# Designing a nanobody against a polyketide cyclase

An aspartate at the end of a strand was the landmark of this site on a polyketide cyclase from Actinomycetes. It lay between an isoleucine and a short polar loop, and the site continued across a proline-glycine loop and a largely hydrophobic helix.

Target sequence: MWHYERSIDADATPAAVWARYTDVATWPEWNAGMEKMTLDGPFAGGSTGVITNAQQGPAPFTLVDVVDGVSFTTETQIDENVVVRSHCKVVAAGSGSTITHRTELDGPGSDEMGAAIGQFLSGGIDAGLDALAKVAS

Starting nanobody: QVQLQESGGGLVQPGGSLRLSCAASGFTFNALMMRWYRQAPGEEREFVAFIITSSGYTNYADSVKGRFTISRDNGKNTLYLQMNSLKPEDTAVYFCVAMMGLFDKSWGQGTQVTVSS

Co-folded model of the target and the binder:
């Protein structure tokens, strides 16, 4: 399994950050390279949607492990061997928040896949966190 | 836009061997991963093997491990599947697949493999 996780402190409140997560139409504002995100149904476990990226095409996903106001995971089976999971969490820290994003590649060959594209994935997490903190403020 | 064409299918007796080829065209071949799938009549598609192009890492379905070998010719943009010790249950249409990114897949048209006495 390949993974990368980063946390930052932000001035935005947990509620403000959570509002940005649930407003899926605004995800392109803080995800560089994302053209669109859609979700069919509520922001809750079991709901499915599509993330469209400029260079990668459409990627269907499922929301799993949603804890309202706190955390969620998007999960995509990119093939029968490898799953991509993106975990997002926000918790109170003083008058603001600590925001944690983690991406993992899981399954046979995921370590080798991570060696090939891991710097692209980790760069996206770093930039996304910084941008999210700004737009939520 | 990658175009894939499989070849090398045919009729073979149990215990025999066959080598499938998948030619990639349209661009210099830069797939992240290449795969073989198969589908028997009335069945769902079944994973057979994959190769990570940058590292050469390979993996196989349990049903073919030790009998099939996936490989790639870097100079000719060609993917291979060497199939040895063939069994009637290997009968299927075999597809090659290129992953140009995590979510961007191109499929070939398939080539028929029939294993019967």
């Amino acid at each position: 399994m390949w993974h990368y996780e980063r946390s930052i402190d932000a001035d935005a409140t947990p509620a403000a950050v959570w509002a940005r997560y649930t407003d899926v139409a605004t995800w392109p504002e803080w995800n560089a390279g994302m053209e669109k995100m859609t979700l069919d149904g509520p922001f809750a476990g079991g709901s499915t949607g599509v993330i469209t990226n400029a260079q990668q095409g459409p990627a269907p996903f499922t929301l799993v492990d949603v804890v309202d106001g706190v955390s969620f995971t998007t999960e995509t089976q990119i093939d029968e061997n490898v799953v991509v999971r993106s975990h997002c969490k926000v918790v109170a820290a003083g008058s603001g928040s600590t925001i944690t994003h983690r991406t993992e590649l899981d399954g046979p060959g995921s370590d080798e896949m991570g060696a090939a594209i891991g710097q692209f994935l980790s760069g996206g997490i770093d930039a996304g966190l910084d941008a999210l903190a700004k737009v939520a403020s | 836009q990658v175009q894939l064409q499989e070849s090398g299918g045919g009729l073979v007796q149990p215990g025999g061997s066959l080598r499938l080829s998948c030619a990639a065209s349209g661009f210099t071949f830069n797939a992240l991963m290449m795969r073989w799938y198969r589908q028997a009549p009335g069945e769902e598609r079944e994973f057979v093997a994959f190769i990570i192009t940058s590292s050469g890492y390979t993996n196989y379905a349990d049903s073919v491990k030790g009998r099939f070998t996936i490989s790639r010719d870097n100079g000719k943009n060609t993917l291979y599947l060497q199939m040895n010790s063939l069994k009637p249950e290997d009968t299927a249409v075999y597809f090659c697949v290129a992953m140009m990114g995590l979510f961007d897949k191109s499929w070939g048209q398939g080539t028929q493999v029939t294993v019967s006495s």

The structures and effects on binding described here were all computed, so they are informed guesses from a prediction model rather than measurements. Residues are numbered sequentially along each chain, not by an antibody scheme.

In the starting model, R35 of the nanobody's CDR1 formed a salt bridge with that aspartate, target D79, while L32 touched target M113. Framework residues Y37 and F47 met target E80. In CDR2, F50 lay against target N81 and G109, and I52, S55 and Y57 gathered around target E112. From CDR3, L102 bridged target I78 and I117, F103 covered target A59, T76 and I78, and K105 hydrogen-bonded to the backbone of I78.

1. Engineered into the starting design, R35→Y and D104→Y tightened predicted binding, and this variant became the running best. Y35 replaced the salt bridge to target D79 with a hydrogen bond, while Y104 in CDR3 rested against target Q56, which the aspartate had only grazed. Binder M33, Y57 and N59 also gained contacts with target M113, P108 and N81, respectively. Tyrosine offers a broad ring as well as a polar tip, which may have suited both places, but neither substitution could be credited alone.

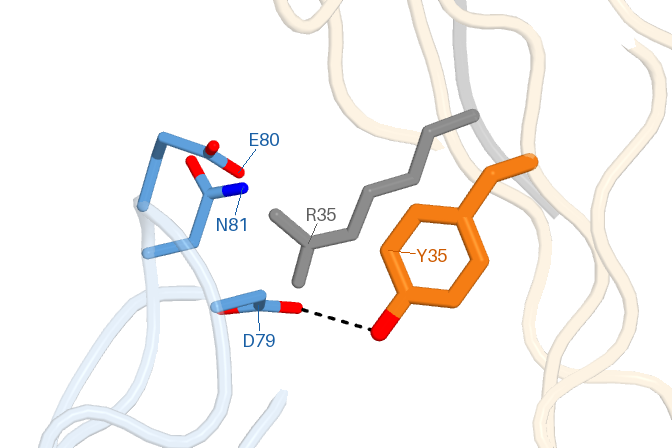
R35→Y beside target D79, E80 and N81, with the old side chain in gray, the new one in orange and target residues in blue. The close-ups each come from a single predicted structure, whose polar contacts are dashed; a bond that most other predictions lack is treated as absent in the text.

2. What Y35→T and S55→G did, basically, was reduce predicted binding sharply. Y35 had hydrogen-bonded to target D79 and S55 had touched target E112, but the variant could not be placed reliably. Threonine may have been too short to reach the aspartate, and glycine may have made CDR2 more flexible.

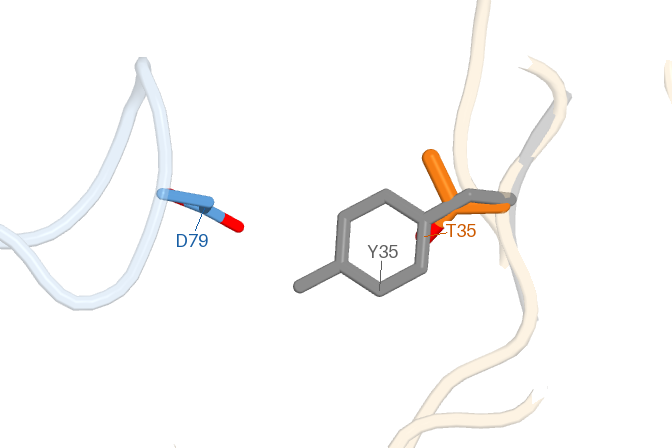
Y35→T near target D79, with the variant laid onto the earlier design's pose.

3. In the computational screen, G101→F was predicted to strengthen binding, and it was carried forward. The CDR3 glycine had scarcely reached target Q56, whereas the phenylalanine lay against both Q55 and Q56. Elsewhere, binder F50 picked up target P108 and binder M99 picked up target I78, although N59 lost its hydrogen bond to target N81. The ring probably helped by covering glutamine surface that glycine had left open.

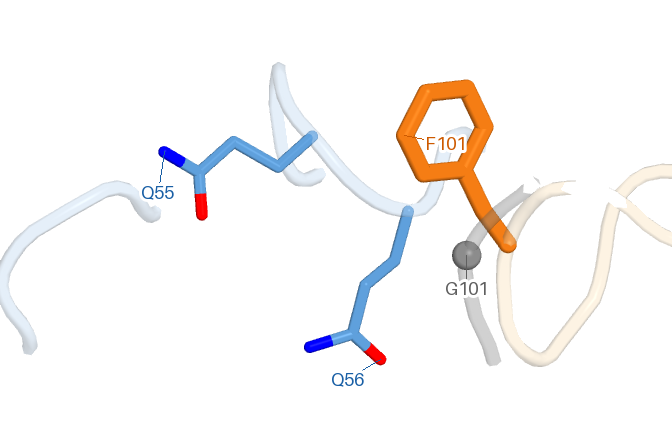
G101→F beside target Q55 and Q56.

4. Introduced into the running best, Y57→K and N59→S greatly loosened modelled binding. Y57 had spanned target P108, G109 and E112 and hydrogen-bonded to the G109 backbone, and N59 had also touched P108. No dependable pose emerged, so the loss of CDR2's hold on this loop was only a plausible explanation.

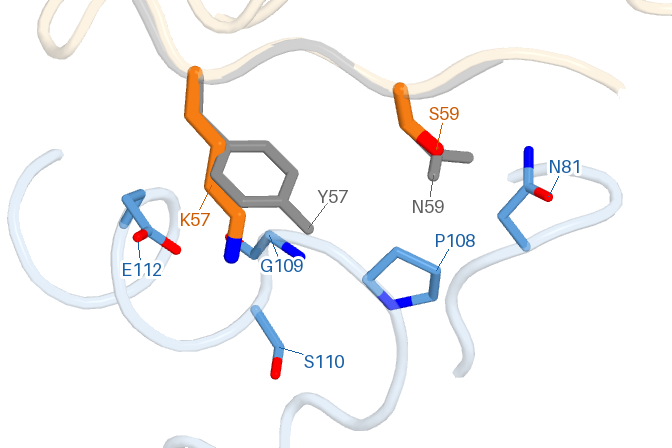
Y57→K and N59→S, laid onto the earlier design's pose, near target N81, P108, G109 and E112.

5. The computed effect of S55→I and Y57→L was a large drop in binding. Both original residues had touched target E112, and Y57 had reached the neighboring loop too. The new contacts were uncertain because the variant found no convincing placement. Two branched hydrocarbon side chains would presumably be poor company for a carboxylate and exposed backbone.

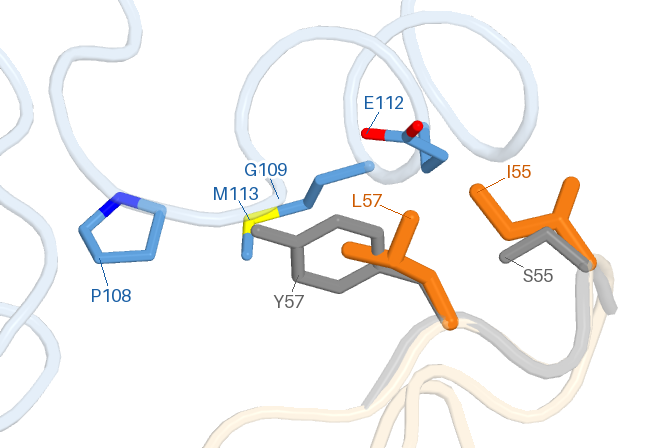
S55→I and Y57→L, laid onto the earlier design's pose, near target P108, G109, E112 and M113.

6. F50→H and N59→Y were predicted to strengthen binding, and both joined the running best. F50 had touched target N81 and P108; histidine kept the P108 contact and added a hydrogen bond to its backbone. Y59 reached both target residues, where asparagine had reached only P108, and binder F47 let go of N81. The pair seemed well matched to a proline, which offers a carbonyl to a donor and a ring to an aromatic face.

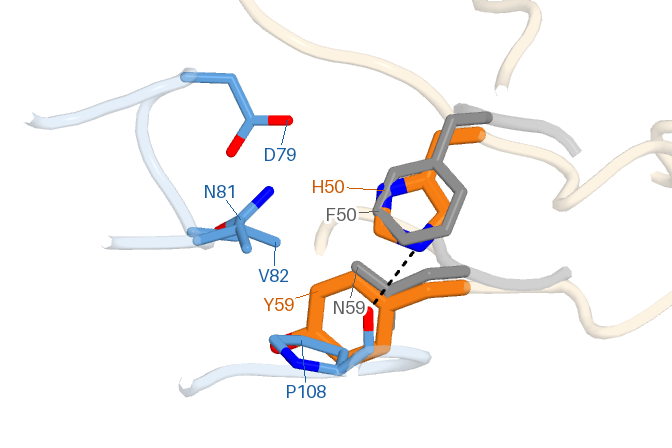
F50→H and N59→Y with target D79, N81, V82 and P108.

7. Built into the new running best, Y57→S and L102→Y loosened predicted binding severely. Serine hydrogen-bonded to target E112 but gave up P108 and G109. Binder H50 lost its backbone hydrogen bond, and I52 lost target E112 and M113. Meanwhile Y102 left target I78 and I117 for Q55 and F120, with a backbone hydrogen bond to Q56. The new polar contacts apparently did not repay the packing lost in two loops.

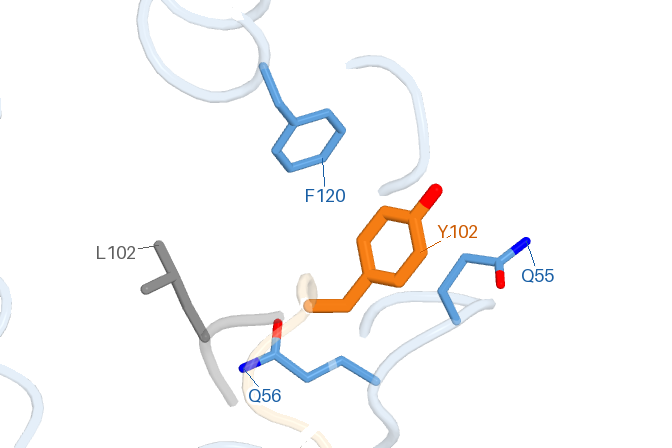
L102→Y near target Q55, Q56 and F120, with the old binder laid onto the new pose.

8. What Y35→R and Y59→A did was cut predicted binding steeply. They removed one ring from target D79 and another from target N81 and P108, and the resulting pose was too uncertain to read. Arginine had paired with D79 in the starting design, so a simple inability to fit there seemed an unlikely explanation.

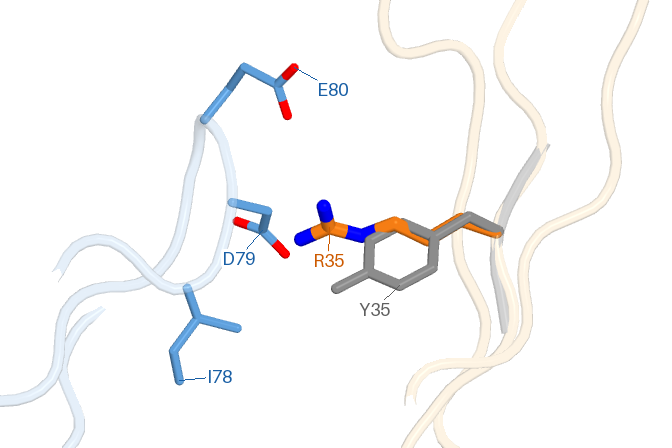
Y35→R near target I78, D79 and E80, with the variant laid onto the earlier design's pose.

9. In the screen, Y59→N alone was predicted to weaken binding. The restored asparagine still touched target P108 but not N81, and binder H50 lost its hydrogen bond to the P108 backbone. This reversal isolated a contribution from Y59, which may have both covered the target and held the histidine in position.

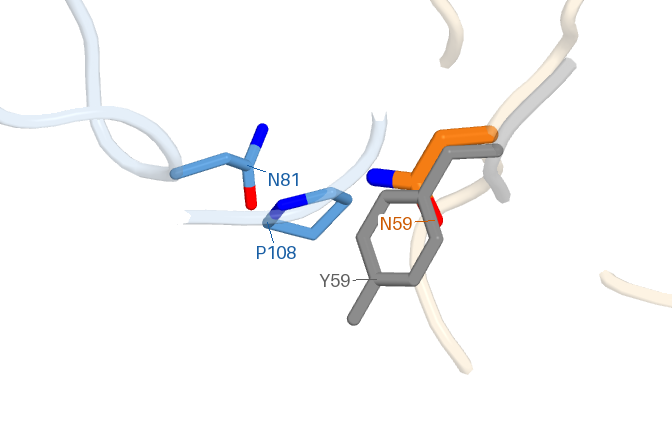
Y59→N beside target N81 and P108.

10. Engineered into the running best, Y35→W and L102→N greatly loosened computed binding. Tryptophan kept a hydrogen bond to target D79 and added contact with I78. N102, however, traded target I78 and I117 for a hydrogen bond to Q56, and binder F103 shifted from target Q56, A59 and T76 toward I117. The disturbed CDR3 packing looked the likelier cause, though tryptophan was never tested alone.

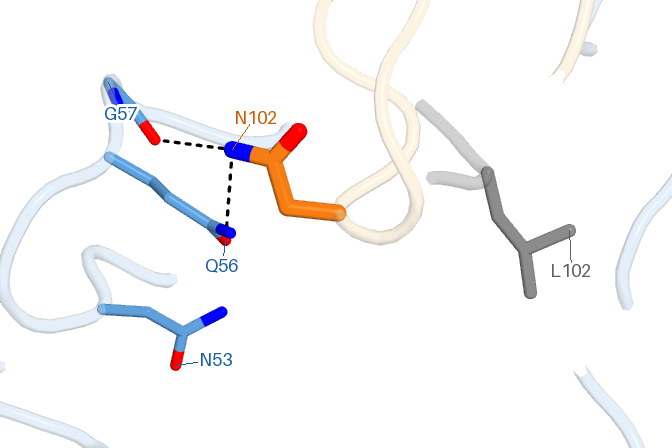
L102→N near target N53, Q56 and G57, with the old binder laid onto the new pose.

11. The net effect of Y59→S and Y104→I was much weaker predicted binding. S59 lost target P108 and only brushed N81, while binder H50 came away from P108 and binder L32 from target M113. I104 made no lasting contact, but Y104 had by then only skimmed target Q56, so the visible damage lay mostly around CDR2.

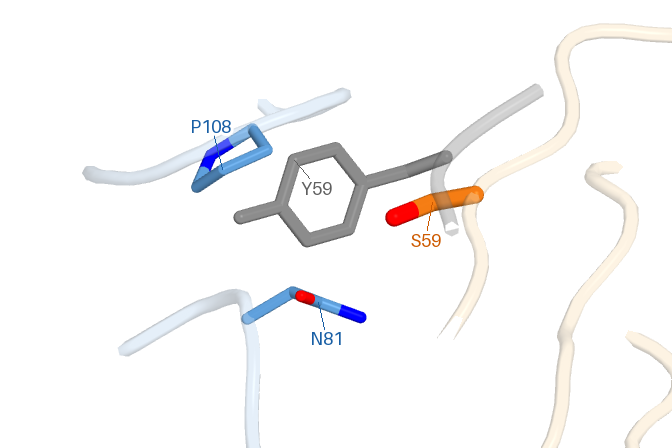
Y59→S beside target N81 and P108.

12. On its own, L102→M was predicted to weaken binding. Methionine left target I78 and I117 for Q56 and F120, making a backbone hydrogen bond to Q56. Binder F101 and F103 both lost Q56, and F103 also lost target A59 while gaining I117. Hydrophobicity alone seemed insufficient here: leucine's shape probably kept the neighboring rings seated.

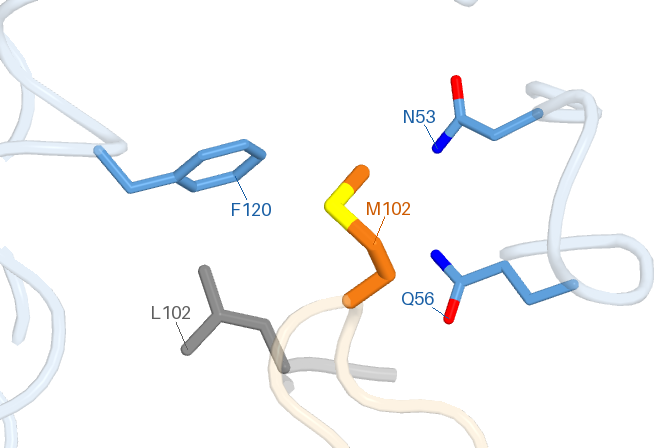
L102→M near target N53, Q56 and F120, with the old binder laid onto the new pose.

13. Placed in the running best, Y57→R and L102→V loosened modelled binding by a wide margin. The variant had no trustworthy pose. Arginine removed the ring that had covered target P108, G109 and E112, and valine may have been too short to bridge target I78 and I117 as leucine had.

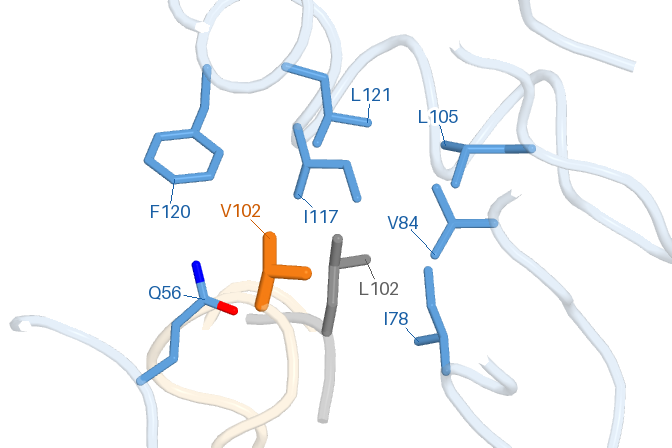
L102→V among target residues including I78, V84, I117 and L121.

14. What Y57→K did by itself was reduce predicted binding drastically. Lysine formed a salt bridge with target E112 but abandoned P108 and G109. Binder H50 also lost its hydrogen bond to P108, I52 lost target M113, and F103 lost target Q56. Covering the loop with a ring appeared to be worth more than pairing charges, perhaps because water competes well for a surface glutamate.

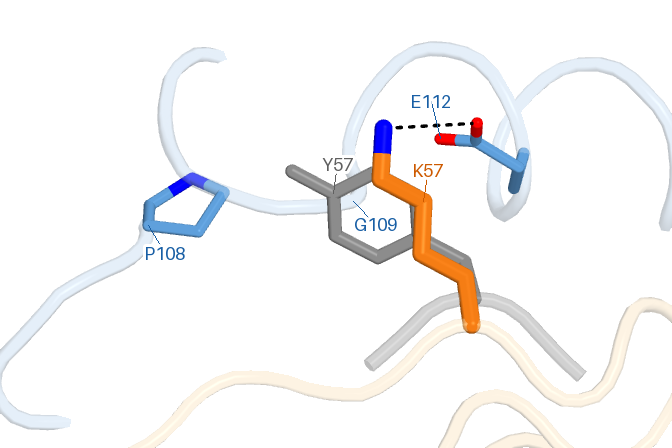
Y57→K beside target P108, G109 and E112.

15. In the screen, L32→I and L102→W were predicted to weaken binding. I32 kept leucine's contacts with target M113 and I117, whereas W102 exchanged target I78 and I117 for F120. Binder F101 and F103 lost the same contacts as they had with M102. That resemblance pointed to position 102, without clearing the isoleucine.

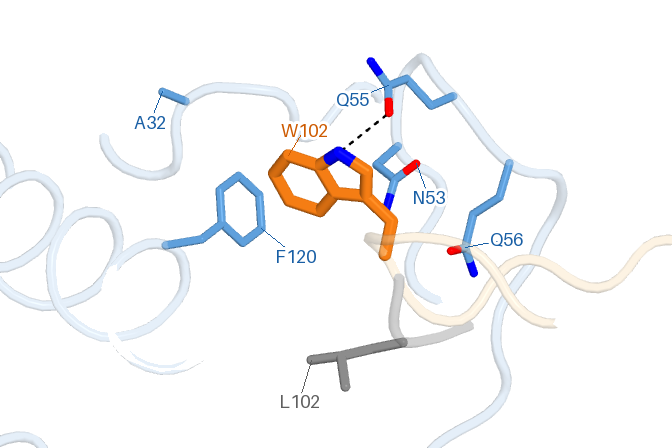
L102→W near target N53, Q55, Q56 and F120, with the old binder laid onto the new pose.

16. Introduced together, Y35→R and I52→S greatly loosened predicted binding. The nanobody adopted a different pose, in which R35 hydrogen-bonded to the backbone of target Q56 and P58 instead of meeting D79. I52 had lain against target G109, E112 and M113, but S52 touched D79 and hydrogen-bonded to E80. Removing two anchors at once may have cost the binder its orientation.

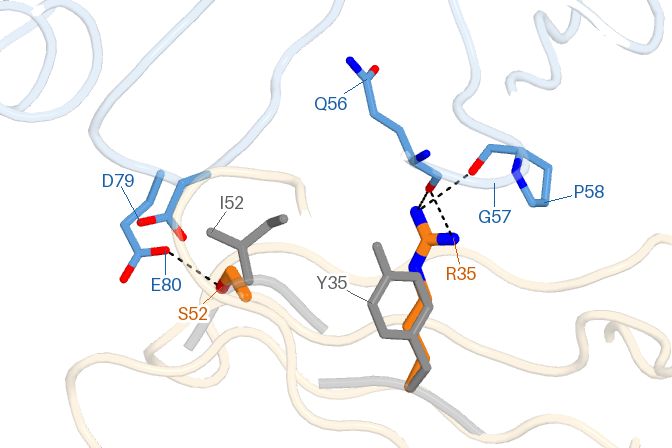
Y35→R and I52→S with target Q56, P58, D79 and E80, the old binder laid onto the new pose.

17. The computed result of L32→A and F101→G was a large loss of binding. Alanine no longer held target M113 or I117, and glycine only grazed target Q56 and I117. Binder F103 lost Q56 too. New contacts from L102 to target L121 and from Y104 to Q56 evidently did not make up for trimming two large hydrophobic side chains.

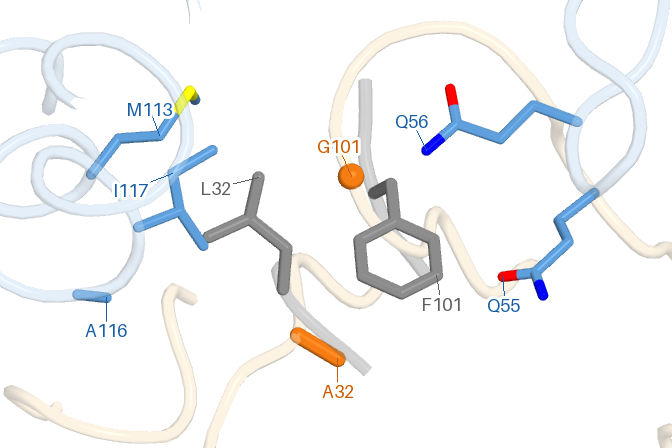
L32→A and F101→G with target Q55, Q56, M113, A116 and I117.

18. H50→I and L102→I were predicted to weaken binding severely. Lacking a side-chain donor, I50 lost the hydrogen bond to target P108, along with the packing, and only skimmed D79 and M113. I102 kept target I117 but exchanged I78 for L121. Binder L32 lost target M113, and F101 and F103 lost target Q56. Either substitution could have been responsible.

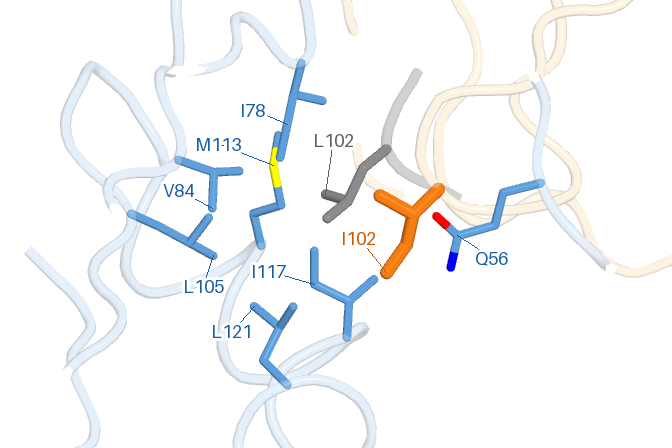
L102→I among target residues including I78, M113, I117 and L121.

The best design overall was variant 6, which carried R35→Y, F50→H, N59→Y, G101→F and D104→Y. It was predicted to bind far better than the starting nanobody, and its interface was modelled with confidence.

Final nanobody: QVQLQESGGGLVQPGGSLRLSCAASGFTFNALMMYWYRQAPGEEREFVAHIITSSGYTYYADSVKGRFTISRDNGKNTLYLQMNSLKPEDTAVYFCVAMMFLFYKSWGQGTQVTVSS

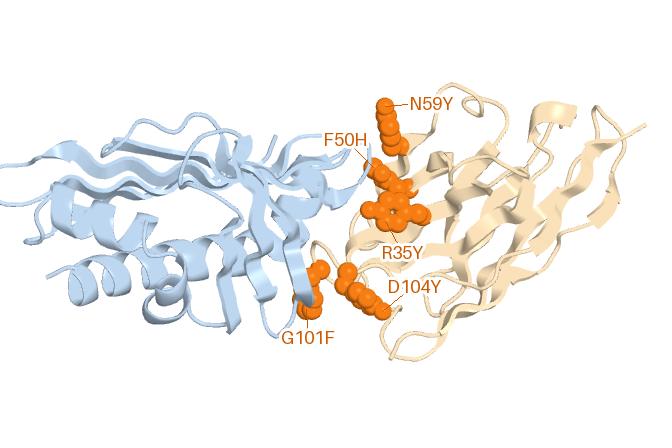
The whole final complex, with the target in pale blue, the binder in pale orange and side chains that differ from the start as orange spheres.

Around target P108 and G109, the predictions favored aromatic side chains with polar groups: binder H50 bonded to the backbone, Y57 lying across the loop to E112, and Y59 bridging to N81. Single substitutions supported both tyrosines. At target D79 they favored a hydrogen-bonding tyrosine at binder position 35, although that position was only ever changed alongside another, as was 104. Binder Y37 and F47 on target E80, and K105 on the I78 backbone, were never varied.

On the hydrophobic side, the favored binder had leucine at 102 between target I78 and I117, flanked by F101 on target Q56 and F103 spread over the strands, with L32 and I52 against the helix. Every variant that replaced L102 fared worse, including the lone change to methionine. The predictions also argued against shrinking the large interface residues to glycine, alanine or serine, and against giving up a well-seated ring for a salt bridge, however inviting this acidic surface looked.